# Editing a nanobody against a HicB-like antitoxin

The target is a bacterial HicB-like antitoxin domain-containing protein.

Target sequence: MSKLQYPFNISVLPPEEGGGYLIEFPDLPGCISDGETIDEAIANGKDALFCWIETSKQYGDEVPQPRSINNASCNAQ

Starting nanobody, numbered sequentially: QVQLQESGGGLVQAGGSLRLSCAVSGISDTKAPYYWYRQAPGKQRELVAIIYLAFYRRYADSAKGRFTISRDNTKNTVYLQMDNLKPEDTAVYYCNADKKASYYWGQGTQVTVSS

In silico complex, binder last:
């Protein structure tokens, strides 16, 4: 399991998406998941994060460092 | 088994359009994320577009406004509509899907954009 702390965004999925929560990692393009509860979304997100990093290493890609907090599109409202 | 088969590539002049198709089998989850990636000669692969859930769509900066990802669940097919093509879009385009934290890749389809 990676020890790095990547920032993530959690957002509410509307009923037409089946409800629940979306998690995405702005520093890791394509690292996304969802869950019916926030806890499930975080757990699924950690699994997606692990697999994203392992796949990136398998193809010899550079793994981005956690840095893009200002570009997370997080709304504090 | 999960299989992804890309088609629709080819040679096109700059300013032209192509529609790529990705036929999917072995995945029936309509919410699963699907991706288009591309890889130009001598470069690392790059993410082009994501389709996820009913309304989640994301694009690389180089694709915004020109490319559109879509899905037809009745045909189990994901599309990438590419408009206003430029020579720098020349690459092999790959379809990719995530199922249970496992990524599945197609064979790729060549897109060549001449000036």

Every structure and every verdict on binding here comes from computation, not measurement.

## Round 1

Q: The binder's Tyr56, in CDR2, rests against target Leu22 and Ile32 and hydrogen-bonds to Glu24. What does Tyr56 to Leu do?

A: Predicted affinity holds steady, so the starting design remains the incumbent. Leucine keeps the hydrophobic contacts and trades the Glu24 bond for one from its backbone to target Glu17, which may compensate.

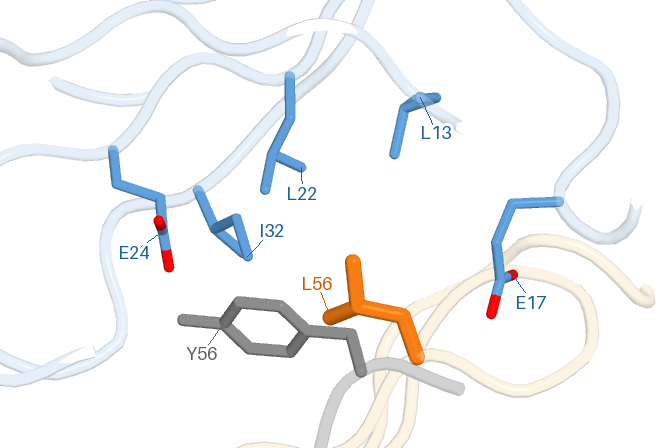
Tyr56 to Leu near target Glu17, Leu22, Glu24 and Ile32, with the old side chain gray, the new one orange and target residues blue. Dashes in these pictures mark polar contacts in a single prediction; some don't hold up in repeat predictions, and the text doesn't count them.

## Round 2

Q: Arg58, in CDR2, only grazes target Glu24. Does Arg58 to Lys matter?

A: Predicted binding is about the same, and the incumbent stays. Lysine offers the same charge and the same marginal contact.

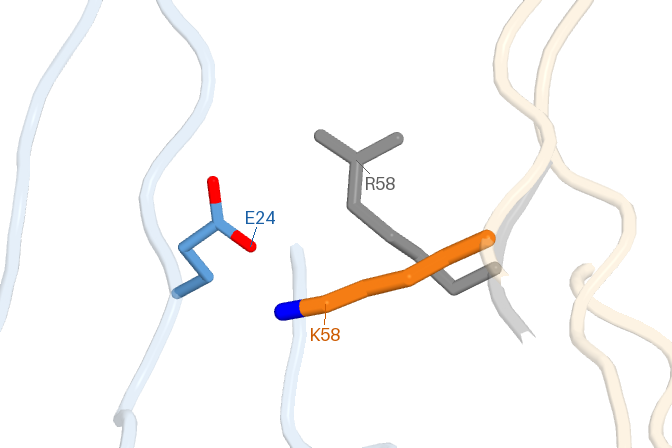
Arg58 to Lys beside target Glu24.

## Round 3

Q: Tyr35, in CDR1, lies against target Gly30 and hydrogen-bonds to its backbone. What about Tyr35 to Lys?

A: The edit leaves predicted affinity level and is not kept. Lysine reproduces both interactions, suggesting that neither needs a ring.

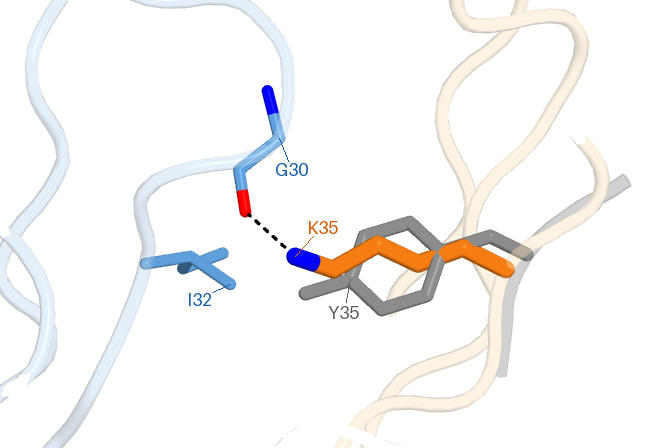
Tyr35 to Lys near target Gly30 and Ile32.

## Round 4

Q: In CDR1, Lys31 and Tyr35 bond to the target backbone at Glu17 and Gly30, respectively. CDR2's Tyr52 touches target Leu22, Ile32 and Ser33 and bonds to Asp34, while CDR3's Tyr103 meets target Cys51 and Thr55. What follows from Lys31 to Phe, Tyr35 to Phe, Tyr52 to Val and Tyr103 to Arg?

A: Predicted affinity falls, and the incumbent stays. The variant cannot be placed reliably on the target. Removing several hydrogen-bonding groups may be costly, but no single edit can be blamed.

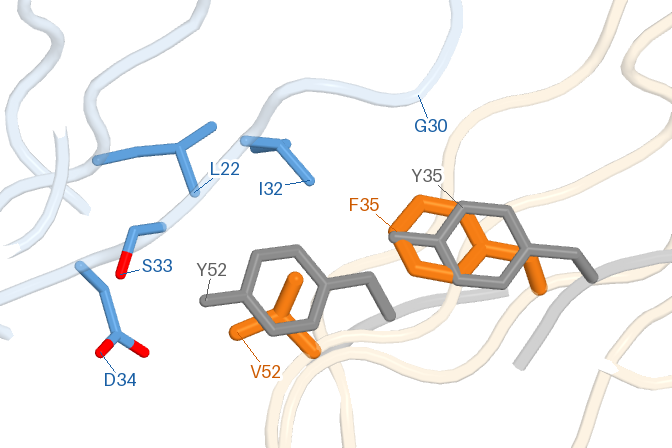
Tyr52 to Val and Tyr35 to Phe near target Gly30, Ile32 and Asp34.

## Round 5

Q: How does Tyr35 to Thr fare, at the binder's contact with target Gly30?

A: Predicted affinity is essentially unchanged, so tyrosine stays. Threonine makes no lasting contact, while binder Pro33 now meets target Ile32. Either the Gly30 interaction contributes little or the new contact offsets its loss.

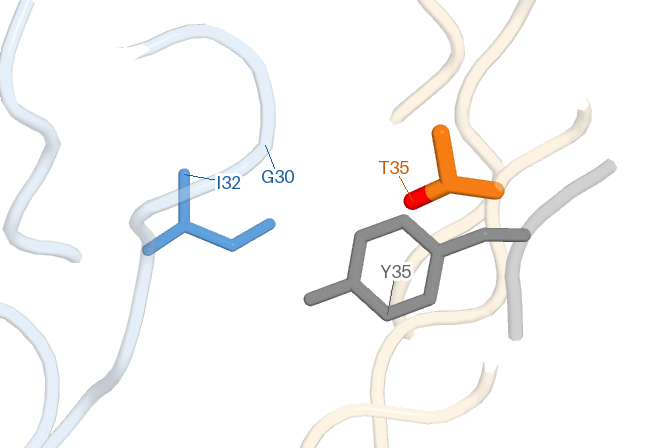
Tyr35 to Thr near target Gly30 and Ile32.

## Round 6

Q: In CDR2, Tyr52 lies along the target's Ile32 to Asp34 strand, Leu53 touches target Leu13, and Ala54's backbone bonds to target Glu17. Binder Tyr103 meets target Cys51 and Thr55. What do Tyr52 to Leu, Leu53 to Ala, Ala54 to Leu and Tyr103 to Gln do together?

A: They are predicted to weaken binding and are dropped. No dependable bound arrangement emerges, so contacts cannot explain why.

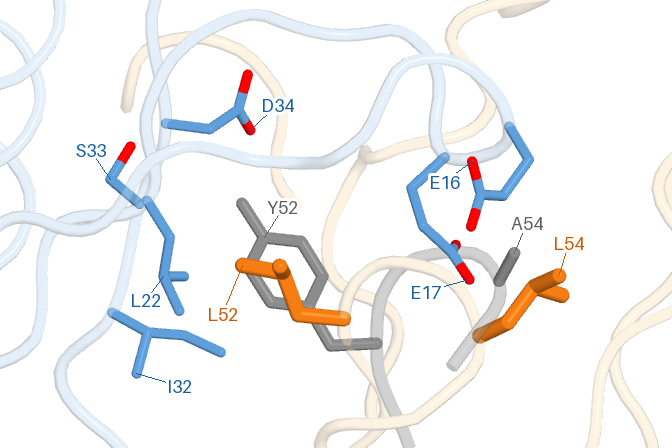
Tyr52 to Leu and Ala54 to Leu near target Glu17, Ile32 and Asp34.

## Round 7

Q: What happens with Tyr52 to Thr alone, replacing the ring that meets target Leu22 and the Ile32 to Asp34 strand?

A: Predicted affinity falls, leaving the incumbent in place. The variant's placement is uncertain, but threonine may be too short and polar to cover this partly hydrophobic surface.

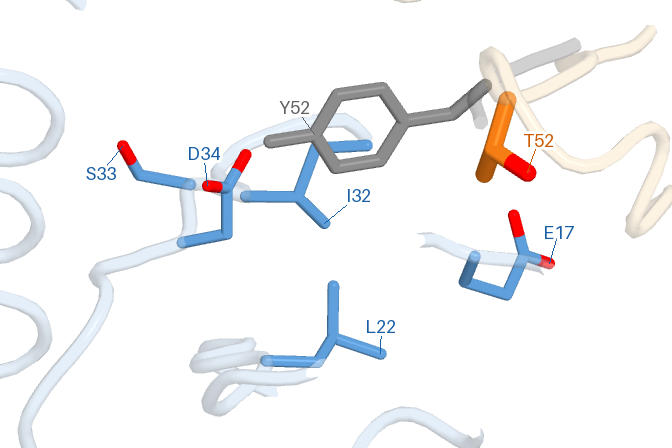
Tyr52 to Thr, overlaid on the earlier pose, near target Leu22, Ile32 and Asp34.

## Round 8

Q: Binder Tyr52 lies on the target strand, Ala54 and Phe55 make backbone bonds to target Glu17, and the Phe55 residue also leans on target Glu16 and Glu17. Binder Tyr103 meets target Cys51 and Thr55. What about Tyr52 to Leu, Ala54 to Leu, Phe55 to Gly and Tyr103 to Gln?

A: Predicted affinity rises sharply, and this becomes the incumbent. The binder shifts, leaving its old contacts at target Pro29 and Gly30. Its Leu52 covers target Ile32 to Asp34, its Leu54 reaches target Gly18 and Asp34 to Glu36, and its backbone at 53 and 54 bonds to Asp34. Binder Gly55 makes little contact, while Gln103 touches target Cys51 and hydrogen-bonds to Thr55.

Round 6 shared three of these edits, so the difference lies in keeping Leu53, introducing Gly55, or both. Glycine may let the loop settle along the strand.

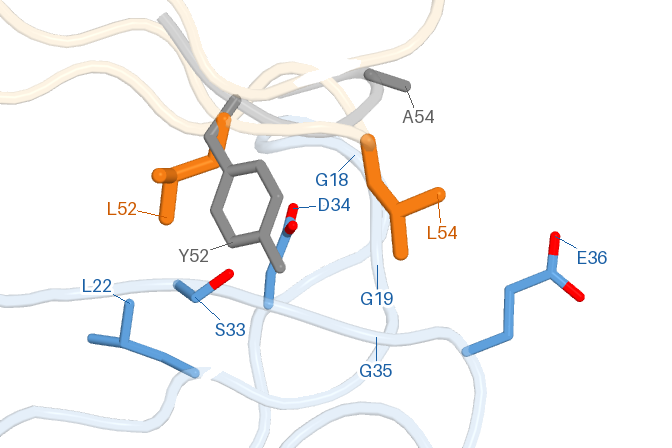
Tyr52 to Leu and Ala54 to Leu near target Ser33 to Glu36, with the earlier binder overlaid on the variant's pose.

## Round 9

Q: Asp98, in CDR3, touches Cys51 on a target helix. What does Asp98 to Gln change?

A: It is predicted to strengthen binding and is carried forward. Glutamine reaches target Ala48 as well as Cys51, though binder Leu54 loses target Gly18. Longer reach may help, as may removing a negative charge near target Asp47.

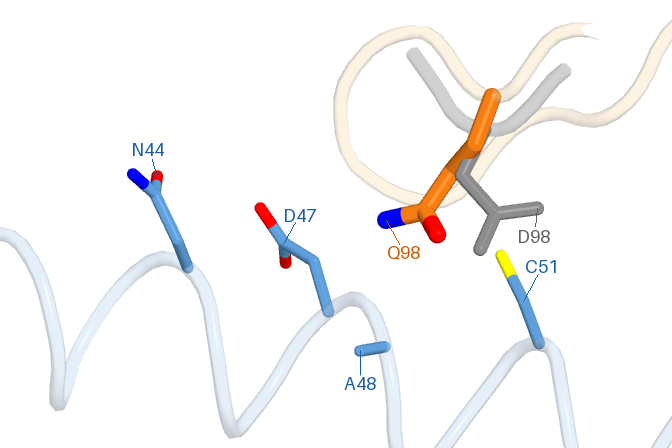
Asp98 to Gln near target Asp47, Ala48 and Cys51.

## Round 10

Q: In CDR2, Ile50 covers target Gly30 and Ile32, and Leu53's backbone bonds to target Asp34. CDR3's Ala101 touches target Phe50. How do Ile50 to Asn, Leu53 to Asn and Ala101 to His fare?

A: Predicted affinity falls, and the set is discarded. Asn53 adds hydrogen bonds to target Ser33 and Asp34, and His101 bonds to target Asp47, but Asn50 scarcely reaches its partners. Polar groups must shed water to pair up, so the new bonds may not repay the lost hydrophobic contact.

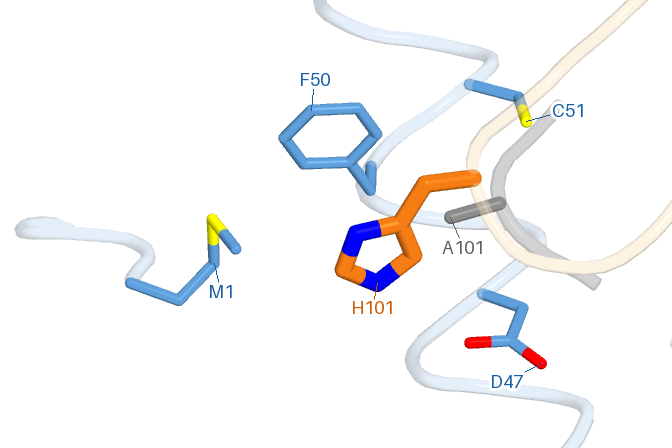
Ala101 to His near target Asp47, Phe50 and Cys51.

## Round 11

Q: CDR1's Asp29 and Pro33 have no persistent target contact, and CDR3's Lys100 only brushes target Asp47 and Cys51. What comes of Asp29 to Phe, Pro33 to Arg and Lys100 to Gly?

A: Together they are predicted to strengthen binding, giving a new incumbent. Arg33 meets target Ala48, and framework Trp105 settles against target Thr55 and Tyr59. Phe29 stays unengaged and Gly100 marginal. The binder may sit better along the helix, although no edit can be credited individually.

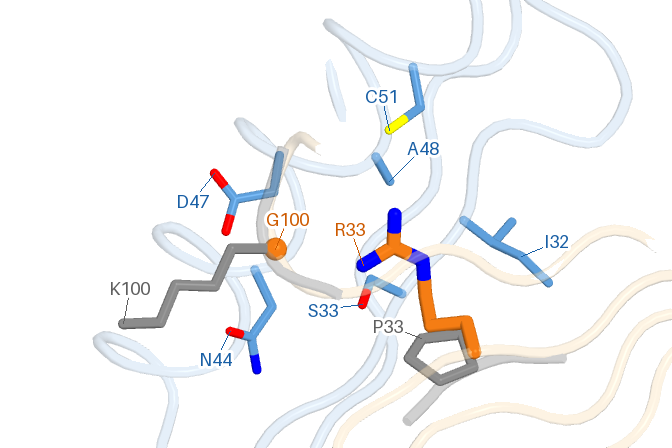
Pro33 to Arg and Lys100 to Gly near target Asp47, Ala48 and Cys51.

## Round 12

Q: Binder Arg33 touches target Ala48, Ile50 covers target Gly30 and Ile32, and Arg58 now touches target Ile32 and forms a salt bridge with Glu24. What about Arg33 to Glu, Ile50 to Ala and Arg58 to Pro?

A: Predicted affinity falls steeply, and the incumbent stands. With no trustworthy placement, reasons are tentative: the edits make the binder more negative against an acidic surface, shrink a hydrophobic side chain and constrain the backbone.

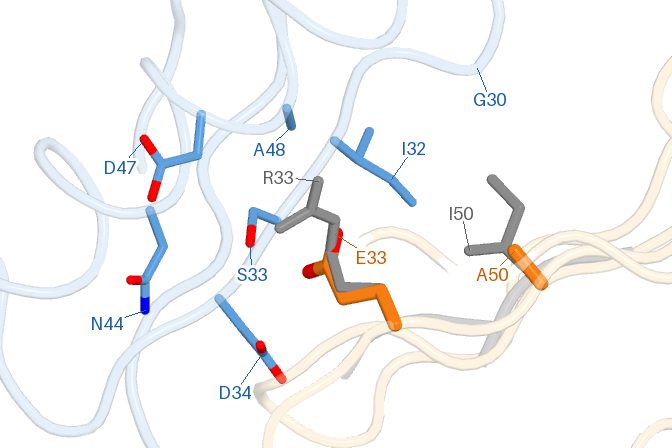
Arg33 to Glu and Ile50 to Ala, overlaid on the earlier pose, near target Gly30, Ile32 and Ala48.

## Round 13

Q: Binder Ala101 rests on target Phe50. What is the effect of Ala101 to Thr?

A: Predicted affinity hardly moves, so alanine stays. Threonine keeps that contact and adds target Asp47, suggesting spare room with little reward for filling it.

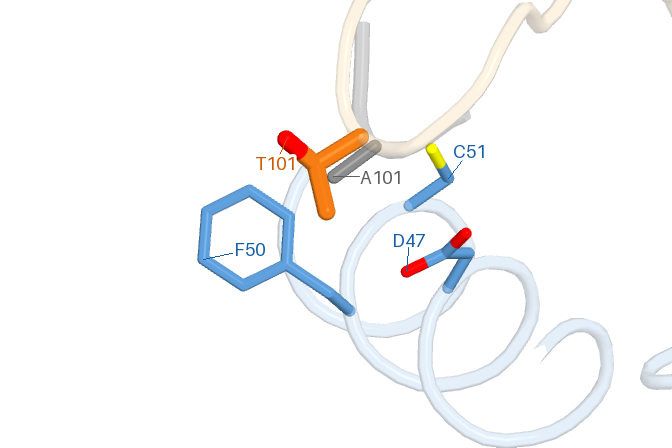
Ala101 to Thr near target Asp47, Phe50 and Cys51.

## Round 14

Q: In CDR2, Ile50 covers target Gly30 and Ile32, Leu54 follows target Asp34 to Glu36, Gly55 skims target Glu17 and Asp34, and Tyr56 nestles among target Leu13, Glu17, Leu22 and Ile32. What do Ile50 to Pro, Leu54 to Lys, Gly55 to Leu and Tyr56 to Phe do?

A: They are predicted to weaken binding greatly and are rejected. Lys54 gains a salt bridge with target Glu36, but Pro50 loses target Gly30, and binder Leu52, Phe56 and Arg58 all lose target Ile32. A poorer fit around that residue probably outweighs the charge pair.

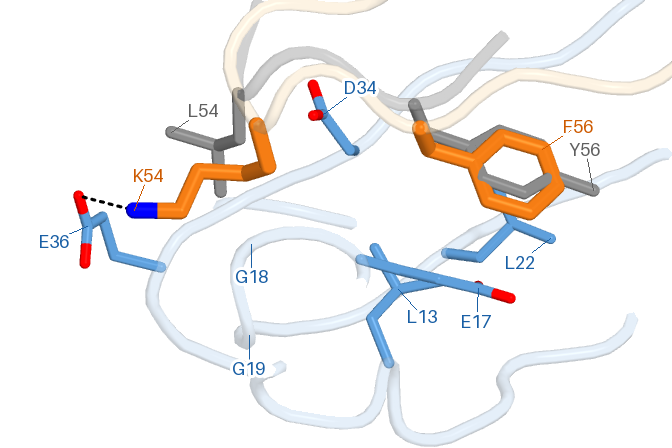
Leu54 to Lys and Tyr56 to Phe near target Leu13, Leu22, Asp34 and Glu36.

## Round 15

Q: In CDR3, Gln98 touches target Cys51, Ala101 touches target Phe50, and Gln103 hydrogen-bonds to target Thr55 and the Cys51 backbone. What follows from Gln98 to Phe, Ala101 to Lys and Gln103 to Tyr?

A: Predicted affinity falls a long way, so the incumbent remains. Phe98 spreads over the helix and Lys101 trades target Phe50 for a salt bridge with Asp47, but Tyr103 lacks glutamine's hydrogen bonds. Binder Tyr56 also leaves target Ile32, hinting that the added bulk disturbs the wider fit.

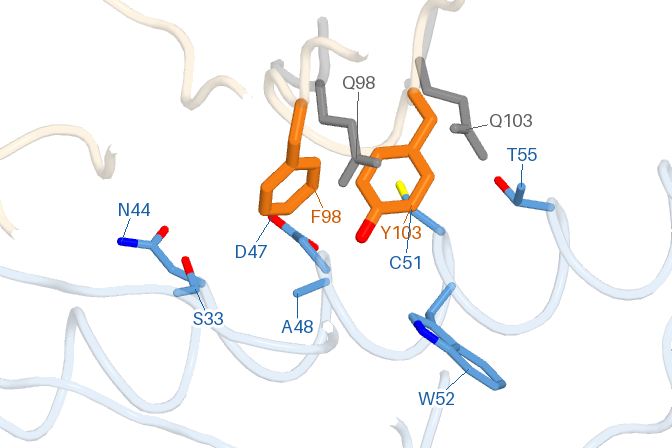
Gln103 to Tyr and Gln98 to Phe near target Ala48, Cys51 and Thr55.

## Round 16

Q: Binder Gly100 lies just within reach of target Asp47 and Cys51. How does Gly100 to Tyr fare?

A: It is predicted to weaken binding, and glycine stays. Target Asp47 gains bonds to the binder backbone at 100 and 101 and a salt bridge with binder Arg33. However, binder Gln103 no longer presses against target Cys51, nor Trp105 against target Thr55 and Tyr59. That farther stretch of helix seems to matter more.

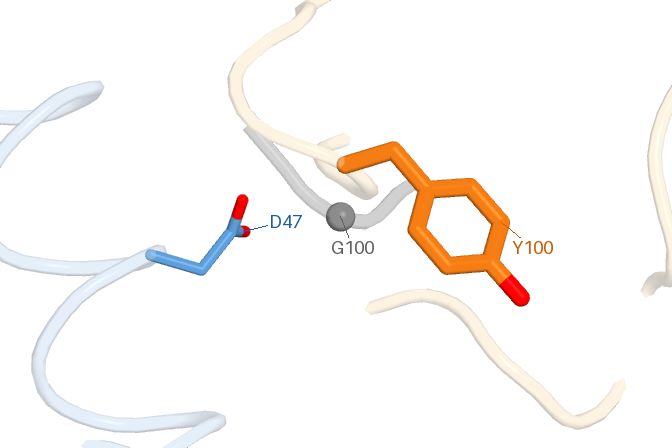
Gly100 to Tyr beside target Asp47.

## Round 17

Q: Binder Ile50 sits against target Gly30 and Ile32. What does Ile50 to Leu, a swap between isomers, do?

A: Predicted affinity falls, and isoleucine is retained. Leucine keeps Ile32 but loses Gly30, suggesting that where the side chain branches matters here.

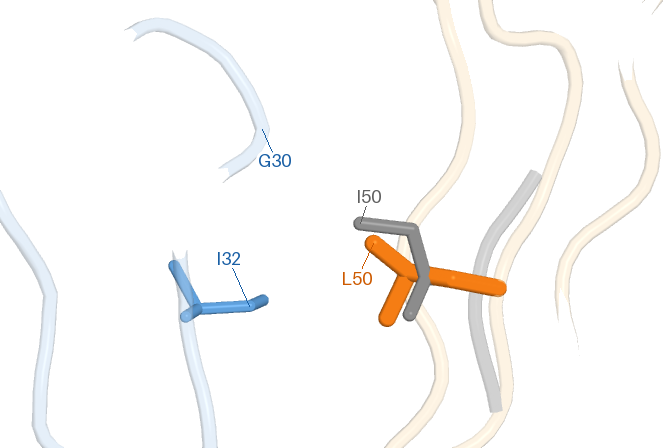
Ile50 to Leu near target Gly30 and Ile32.

## What the target wants

The best design is the incumbent from round 11, which combines the edits of rounds 8, 9 and 11. Its interface is confidently modelled, and its predicted affinity is far above the start's.

Final nanobody: QVQLQESGGGLVQAGGSLRLSCAVSGISFTKARYYWYRQAPGKQRELVAIILLLGYRRYADSAKGRFTISRDNTKNTVYLQMDNLKPEDTAVYYCNAQKGASQYWGQGTQVTVSS

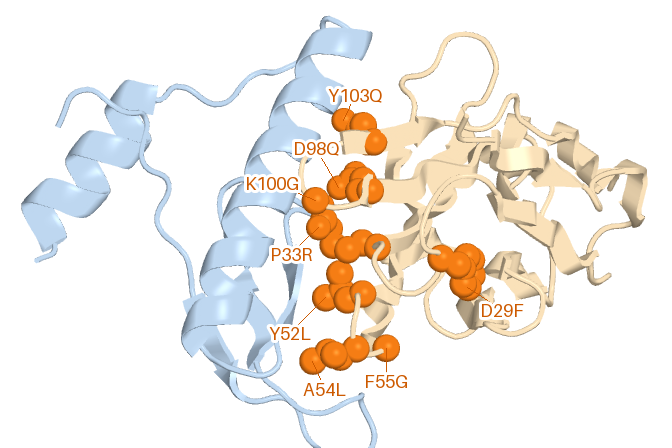
The final complex, with the target pale blue, the binder pale orange and side chains that differ from the start as orange spheres.

Around target Ile32 and its strand, the predictions favor a closely fitted, hydrophobic CDR2: isoleucine at 50, leucines at 52 to 54, glycine at 55 and tyrosine at 56. Backbone bonds to target Asp34 and a salt bridge from binder Arg58 to target Glu24 complete this patch.

Along the target helix, they favor glutamine at binder 98, glycine at 100 and a small residue at 101. The favored combinations also place binder Arg33 on target Ala48, a hydrogen-bonding Gln103 at target Thr55, and framework Arg45 and Trp105 on target Tyr59.

The predictions argue against replacing binder Ile50, crowding CDR3 with large side chains or, more tentatively, adding negative charge. Extra hydrogen bonds and salt bridges do not rescue the variants that give up close contact with the strand or helix.